Q: A tryptophan sits in a loop at the edge of this site, on a trypsin from Mycobacteriaceae. The binder is a 71-residue minibinder.

Target: MTGTNNDWLSFDDFVPGIAIATDNISDSTHTLECTLAFLGRDSSGAAIAFTAGHCDQDGYTDRPYFTRKADPDNSIDLGDFTTFQTADQRNKVVKTDKDDWSDFAMITVDTALAATAEDNSRVAGVYRVTKVLDHHYLLNTNVTLCKFGFVSGETCGKVERVTESRIEADLFSLPGDSGAPAYVKLGNNEVAAVGILRGSPEGDDGYTEFTLLAPVLETTKATVFCGSSSCPAP

Starting binder: MSKKEVELSEEDIEFLKEYGMEEYAKKPLTAFQWIQILSGSDREELNLSAEELRKVYRHLIKVFRENGVKF

How do they meet?

A: All structures and binding outcomes here come from computation, not experiment. The binder's third helix lies against target Trp8, Leu9, Phe150 and Val151, and its fourth against Phe172, Leu174, Pro175 and Asp205. Its tail forms backbone hydrogen bonds with target Thr31 and Glu33. Each variant is compared with its parent, the best binder so far.

Q: In the fourth helix, Arg54 rests on target Phe172 and Arg58 forms a salt bridge with Asp205. Imagine a variant with R54P and R58E. How would its affinity compare?

A: Predicted affinity is roughly unchanged, so the parent stays. Neither new residue keeps a steady contact, suggesting that those interactions are dispensable here.

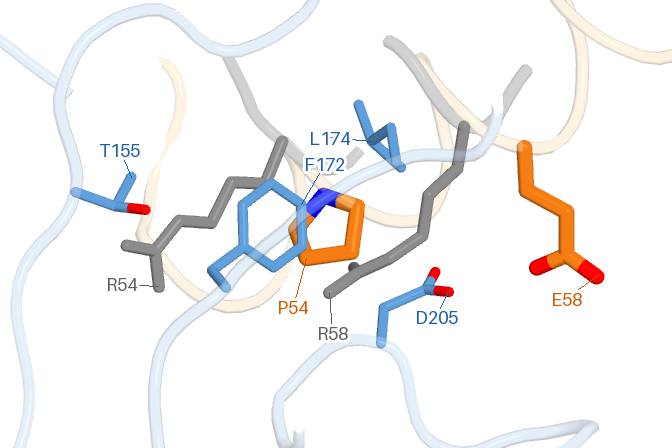
R54P and R58E near target Phe172 and Asp205, with old side chains gray, new ones orange and target residues blue. The close-ups each come from a single predicted structure, whose polar contacts are dashed; a bond that most other predictions lack is treated as absent in the text.

Q: Ile35, in the third helix, touches target Phe150 and Val151. Does I35F give better affinity?

A: No, computed affinity is about equal, and the mutation is dropped. The ring meets the same hydrophobic pair, while binder Met1 loses target Ala19.

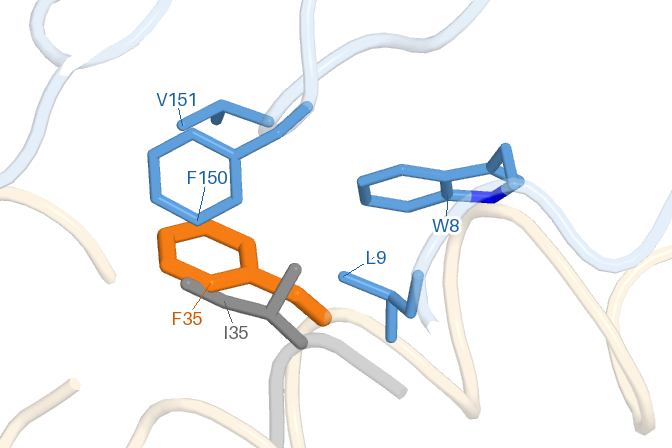
I35F beside target Phe150 and Val151.

Q: Binder loop residue Glu44 has no steady target contact. With E44L, would binding get stronger?

A: No, it is expected to stay about the same. Leucine finds no partner either, and Glu44 remains.

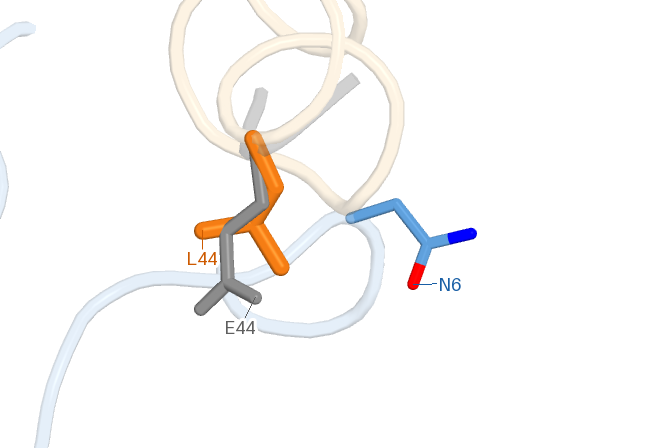
E44L with target Asn6.

Q: Gly68, in the tail, makes a backbone hydrogen bond with target Thr31. How does G68Q fare?

A: It fares worse in the predictions and is discarded. The variant cannot be placed reliably, so its contacts are unknown. The tail may need a backbone shape that glycine adopts most easily.

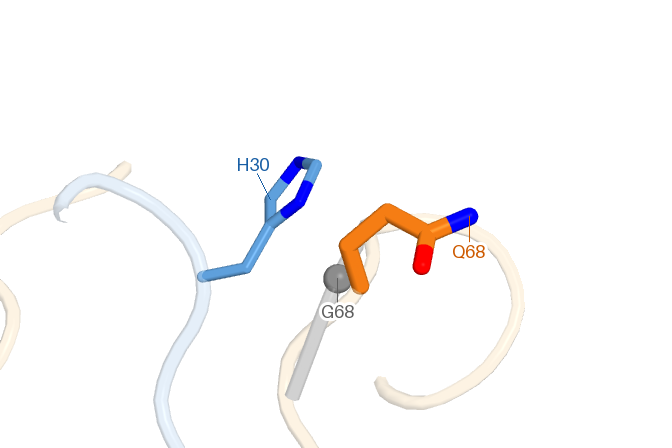
G68Q near target His30.

Q: Ser39, in the third helix, touches target Trp8 and Leu9 and hydrogen-bonds to Val151's backbone. Binder loop residue Ser41 grazes target Asn6 and Asp7. Any binding penalty from S39H with S41N?

A: None is predicted, and no bonus either, so the parent stands. His39 keeps the Val151 bond and adds one to Trp8, but loses Leu9. Asn41 has no steady contact, and binder Ile35 loses Val151. Gains and losses may cancel.

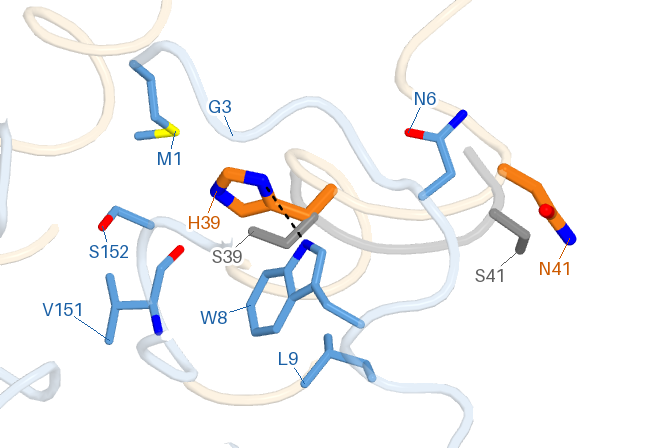
S39H and S41N with target Asn6, Trp8 and Val151.

Q: Binder Arg58 pairs with target Asp205. Is R58K an improvement?

A: No, modelled binding is on par, and arginine stays. Lysine preserves the salt bridge, so either positive side chain seems to serve.

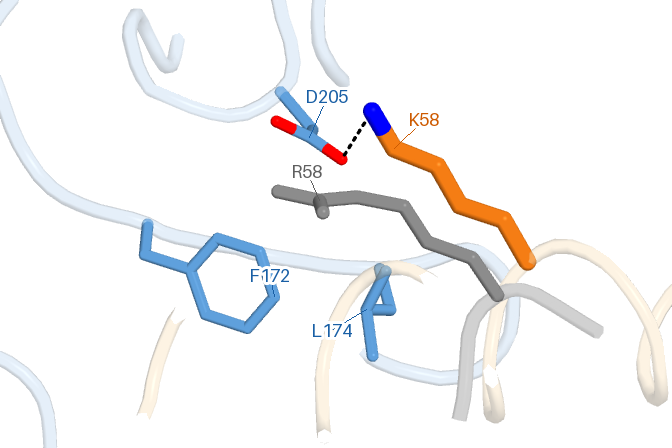
R58K beside target Asp205.

Q: Binder Ser39 contacts target Trp8, Leu9 and Val151. In the tail, Lys70 pairs backbones with target Thr31 and Glu33 and touches Leu32 and Tyr60. How would affinity compare with S39N and K70D?

A: Predicted affinity is higher, and this becomes the parent. Asn39 retains Trp8 and the bond to Val151's backbone, though binder Tyr57 loses its own bond there. Asp70 keeps the backbone pairing and hydrogen-bonds to Tyr60. That new bond may help, but neither mutation can be credited alone.

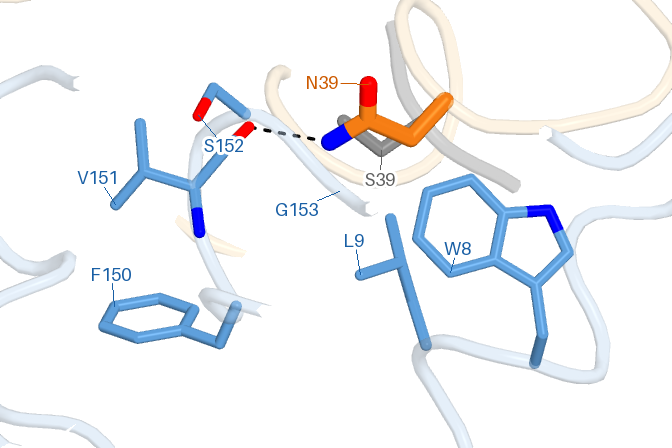
S39N among target Trp8, Phe150 and Val151.

Q: The binder's Met1 lies against target Ala19, Ile20, Ala21 and Phe66. Does M1R give better affinity?

A: No, it is computed to be about equal, so Met1 stays. Arginine shifts to target Tyr65 and Ser75, suggesting an adaptable terminus.

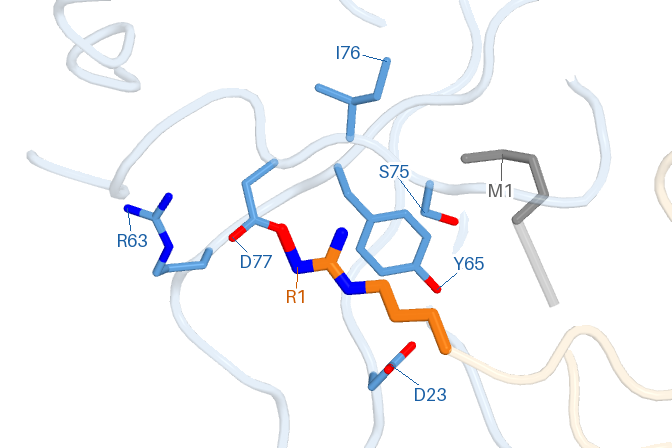
M1R near target Tyr65 and Ser75, with the old binder overlaid on the new pose.

Q: Binder Ile35 still touches target Phe150 and Val151. If this parent carried I35F, would binding strengthen?

A: Yes, it is predicted to strengthen, and Phe35 is kept. The ring has the same partners and may fill the space more fully. Because this mutation is neutral in the starting binder, its benefit seems to depend on Asn39, Asp70 or both, though the contacts don't show how.

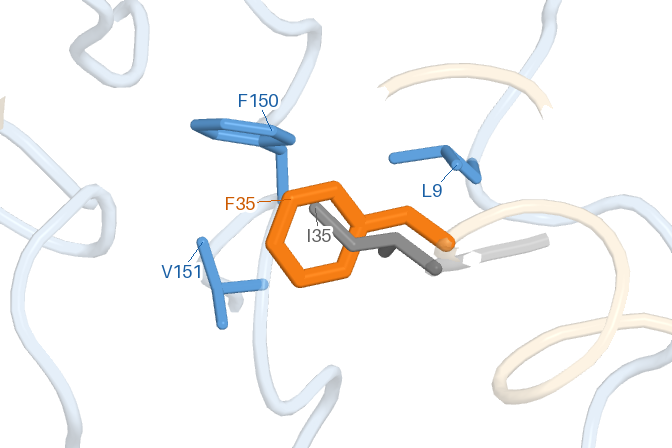
I35F against target Leu9, Phe150 and Val151.

Q: Binder Arg58 pairs with target Asp205, and Gly68 with Thr31's backbone. How does R58D with G68A fare?

A: Far worse in the predictions, so both are dropped. Asp58 puts a negative charge beside Asp205, which now pairs with binder Arg54. Ala68 keeps the backbone bond and touches target His30. Repulsion and tail strain are both plausible, but the earlier tolerance of Glu58 cautions against blaming charge alone.

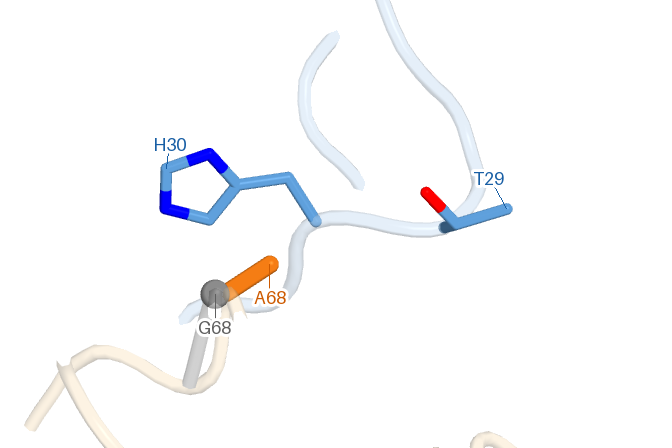
G68A beside target Thr29 and His30.

Q: Binder loop residue Arg43 hydrogen-bonds to target Gly3's backbone, while Leu53, in the fourth helix, has no steady contact. Any penalty from R43K with L53Y?

A: Yes, a predicted penalty, so the parent stays. Neither new residue engages the target steadily. Losing arginine's hydrogen bond could explain it, as could tyrosine's bulk.

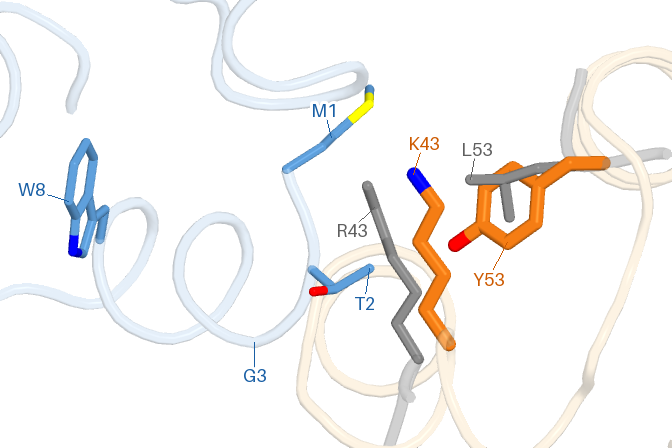
R43K and L53Y with target Gly3 and Trp8.

Q: Binder Phe35 covers target Phe150 and Val151, and the terminal Phe71 rests on target Glu33, Pro175 and Gly176. Is F35M with F71A an improvement?

A: No, it is a large step backward in modelled binding, and is discarded. Met35 keeps both partners, whereas Ala71 retains only Pro175. That points toward the missing terminal ring, without isolating it.

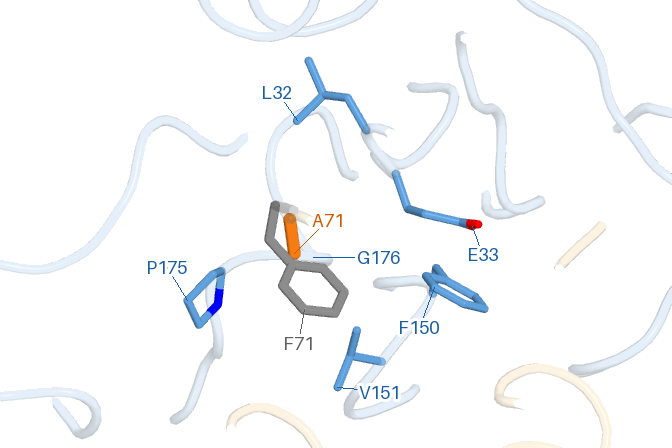
F71A near target Glu33, Pro175 and Gly176.

Q: Near the binder's N-terminus, Lys3 brushes target Asp73. In the fourth helix, Tyr57 touches target Ser152 and Leu174. Imagine K3E with Y57I: how would affinity compare?

A: Expected affinity is comparable, and neither is kept. Glu3 still only skims Asp73, and Ile57 holds on to Leu174, so the tyrosine ring appears unnecessary.

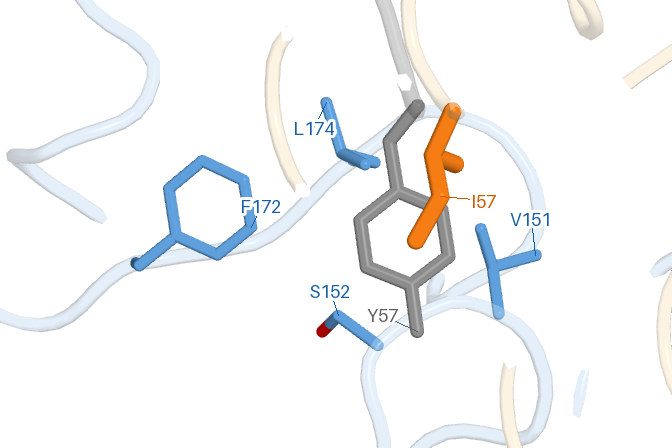
Y57I beside target Ser152 and Leu174.

Q: With binder Tyr57 still against target Ser152 and Leu174, does Y57Q give better affinity?

A: Yes, predicted affinity is better, making this the parent. Gln57 keeps Leu174 and hydrogen-bonds to target Val151's backbone, while binder Phe32 gains target Pro72. A flexible amide probably suits this spot because it can both pack and reach the backbone, a bond isoleucine's side chain cannot make.

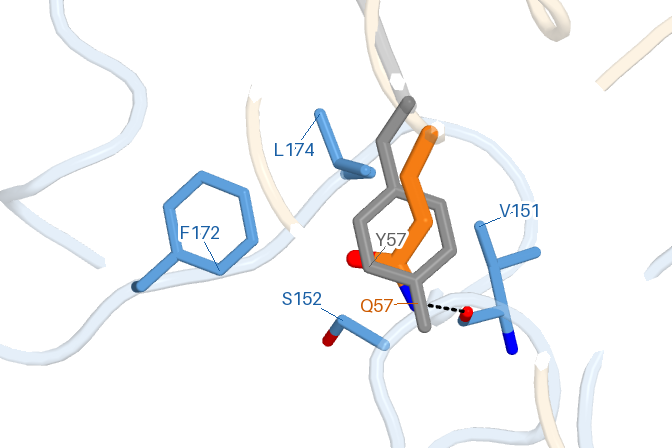
Y57Q with target Val151 and Leu174.

Q: Binder Leu53 lacks a steady partner, while Asp70 pairs backbones with target Thr31 and Glu33 and touches Leu32. With L53Y and D70Q, would binding get stronger?

A: No, it is predicted to weaken, so both are dropped. Tyr53 reaches target Trp8 and Gln70 keeps those tail interactions, so the contacts don't explain the decline. Both variants carrying L53Y do worse, but neither tests it alone.

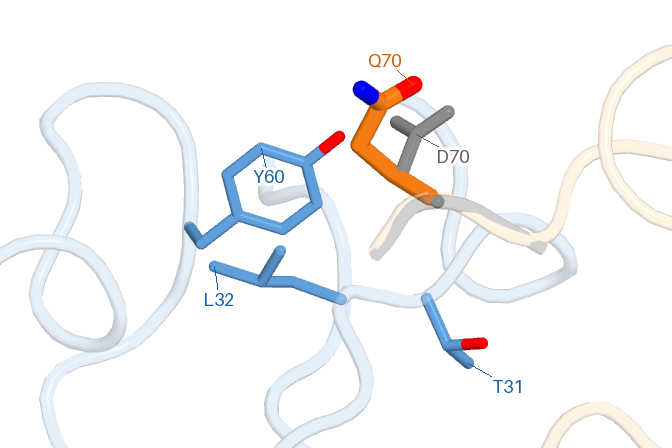
D70Q near target Thr31, Leu32 and Tyr60.

Q: In the fourth helix, Arg54 leans on target Phe172 and Arg65 on Pro175. How does R54I with R65I fare?

A: Its computed binding is worse, and the arginines stay. Ile54 still touches Phe172, but Ile65 loses Pro175. The shorter, branched side chains may fit less well, though their effects cannot be separated.

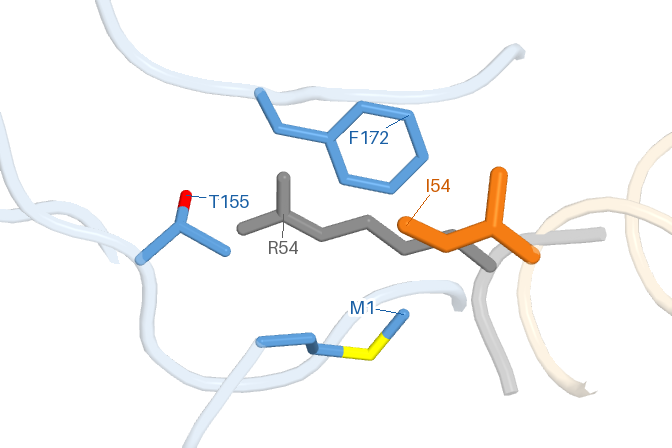
R54I beside target Thr155 and Phe172.

Q: Phe32, in the third helix, touches target Thr67 and Pro72, and binder Arg58 pairs with Asp205. Any penalty from F32R with R58K?

A: None; it is a predicted bonus, and both carry forward. Arg32 lies along target Leu9 and Thr67 and hydrogen-bonds to Ser10. Lys58 keeps the salt bridge and adds packing against target Leu174. Arginine's long stem and polar tip seem suited to their mixed patch, but lysine may contribute too, despite being neutral in the starting binder.

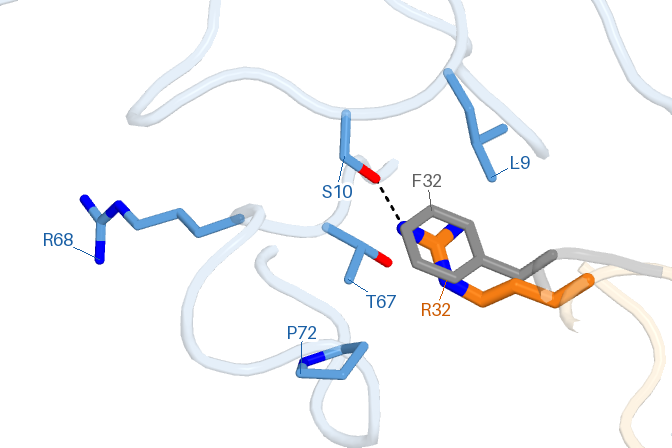
F32R among target Leu9, Ser10, Thr67 and Pro72.

Q: Binder Arg54 and Arg65 still touch target Phe172 and Pro175, respectively. Is R54F with R65E an improvement?

A: No, predicted binding is on par, so the parent stands. Phe54 spreads across target Ser152, Phe172, Ser173, Leu174 and Asp205, while Glu65 has no steady contact. Broader packing may offset that loss, or neither change may matter much.

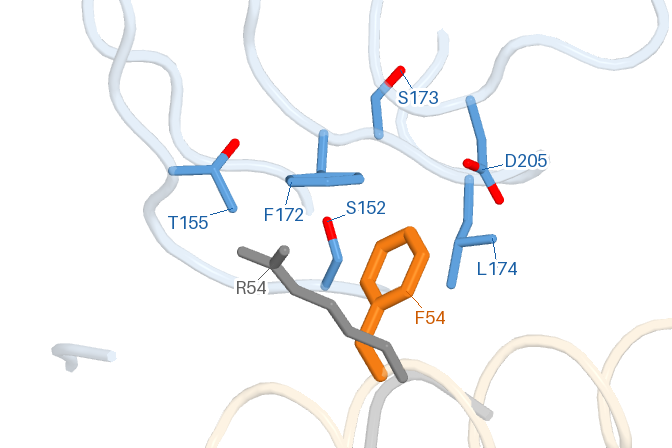
R54F with target Ser152, Phe172, Leu174 and Asp205.

Q: Which design is best overall?

A: The one carrying F32R, I35F, S39N, Y57Q, R58K and K70D. It is predicted to bind far better than the start, with a confidently modelled interface.

Final binder: MSKKEVELSEEDIEFLKEYGMEEYAKKPLTARQWFQILNGSDREELNLSAEELRKVQKHLIKVFRENGVDF

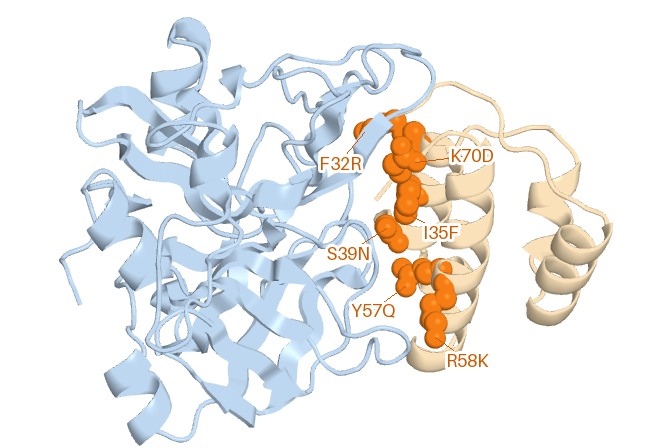
The final complex, with the target pale blue, the binder pale orange and side chains that differ from the start as orange spheres.

Q: What does this target want from a binder?

A: The predictions favor an aromatic ring at binder position 35 against target Phe150 and Val151, accompanied by amides at 39 and 57 that hydrogen-bond to Val151's backbone. Around that core, they favor arginine at 32 reaching target Ser10, and lysine at 58 beside target Asp205. The tail does best paired with target Thr31 and Glu33, with glycine at 68, aspartate at 70 near target Tyr60, and phenylalanine at 71 over target Pro175 and Gly176. Single mutations support the choices at 35, 57 and 68; the others rest on paired changes.

The predictions argue against replacing binder Gly68 and, less certainly, against shrinking Phe71, replacing Arg43, or introducing Asp58, Tyr53 or isoleucines at both 54 and 65. Extra contacts alone do not ensure better predicted binding, and a mutation that is neutral in one parent can help in another.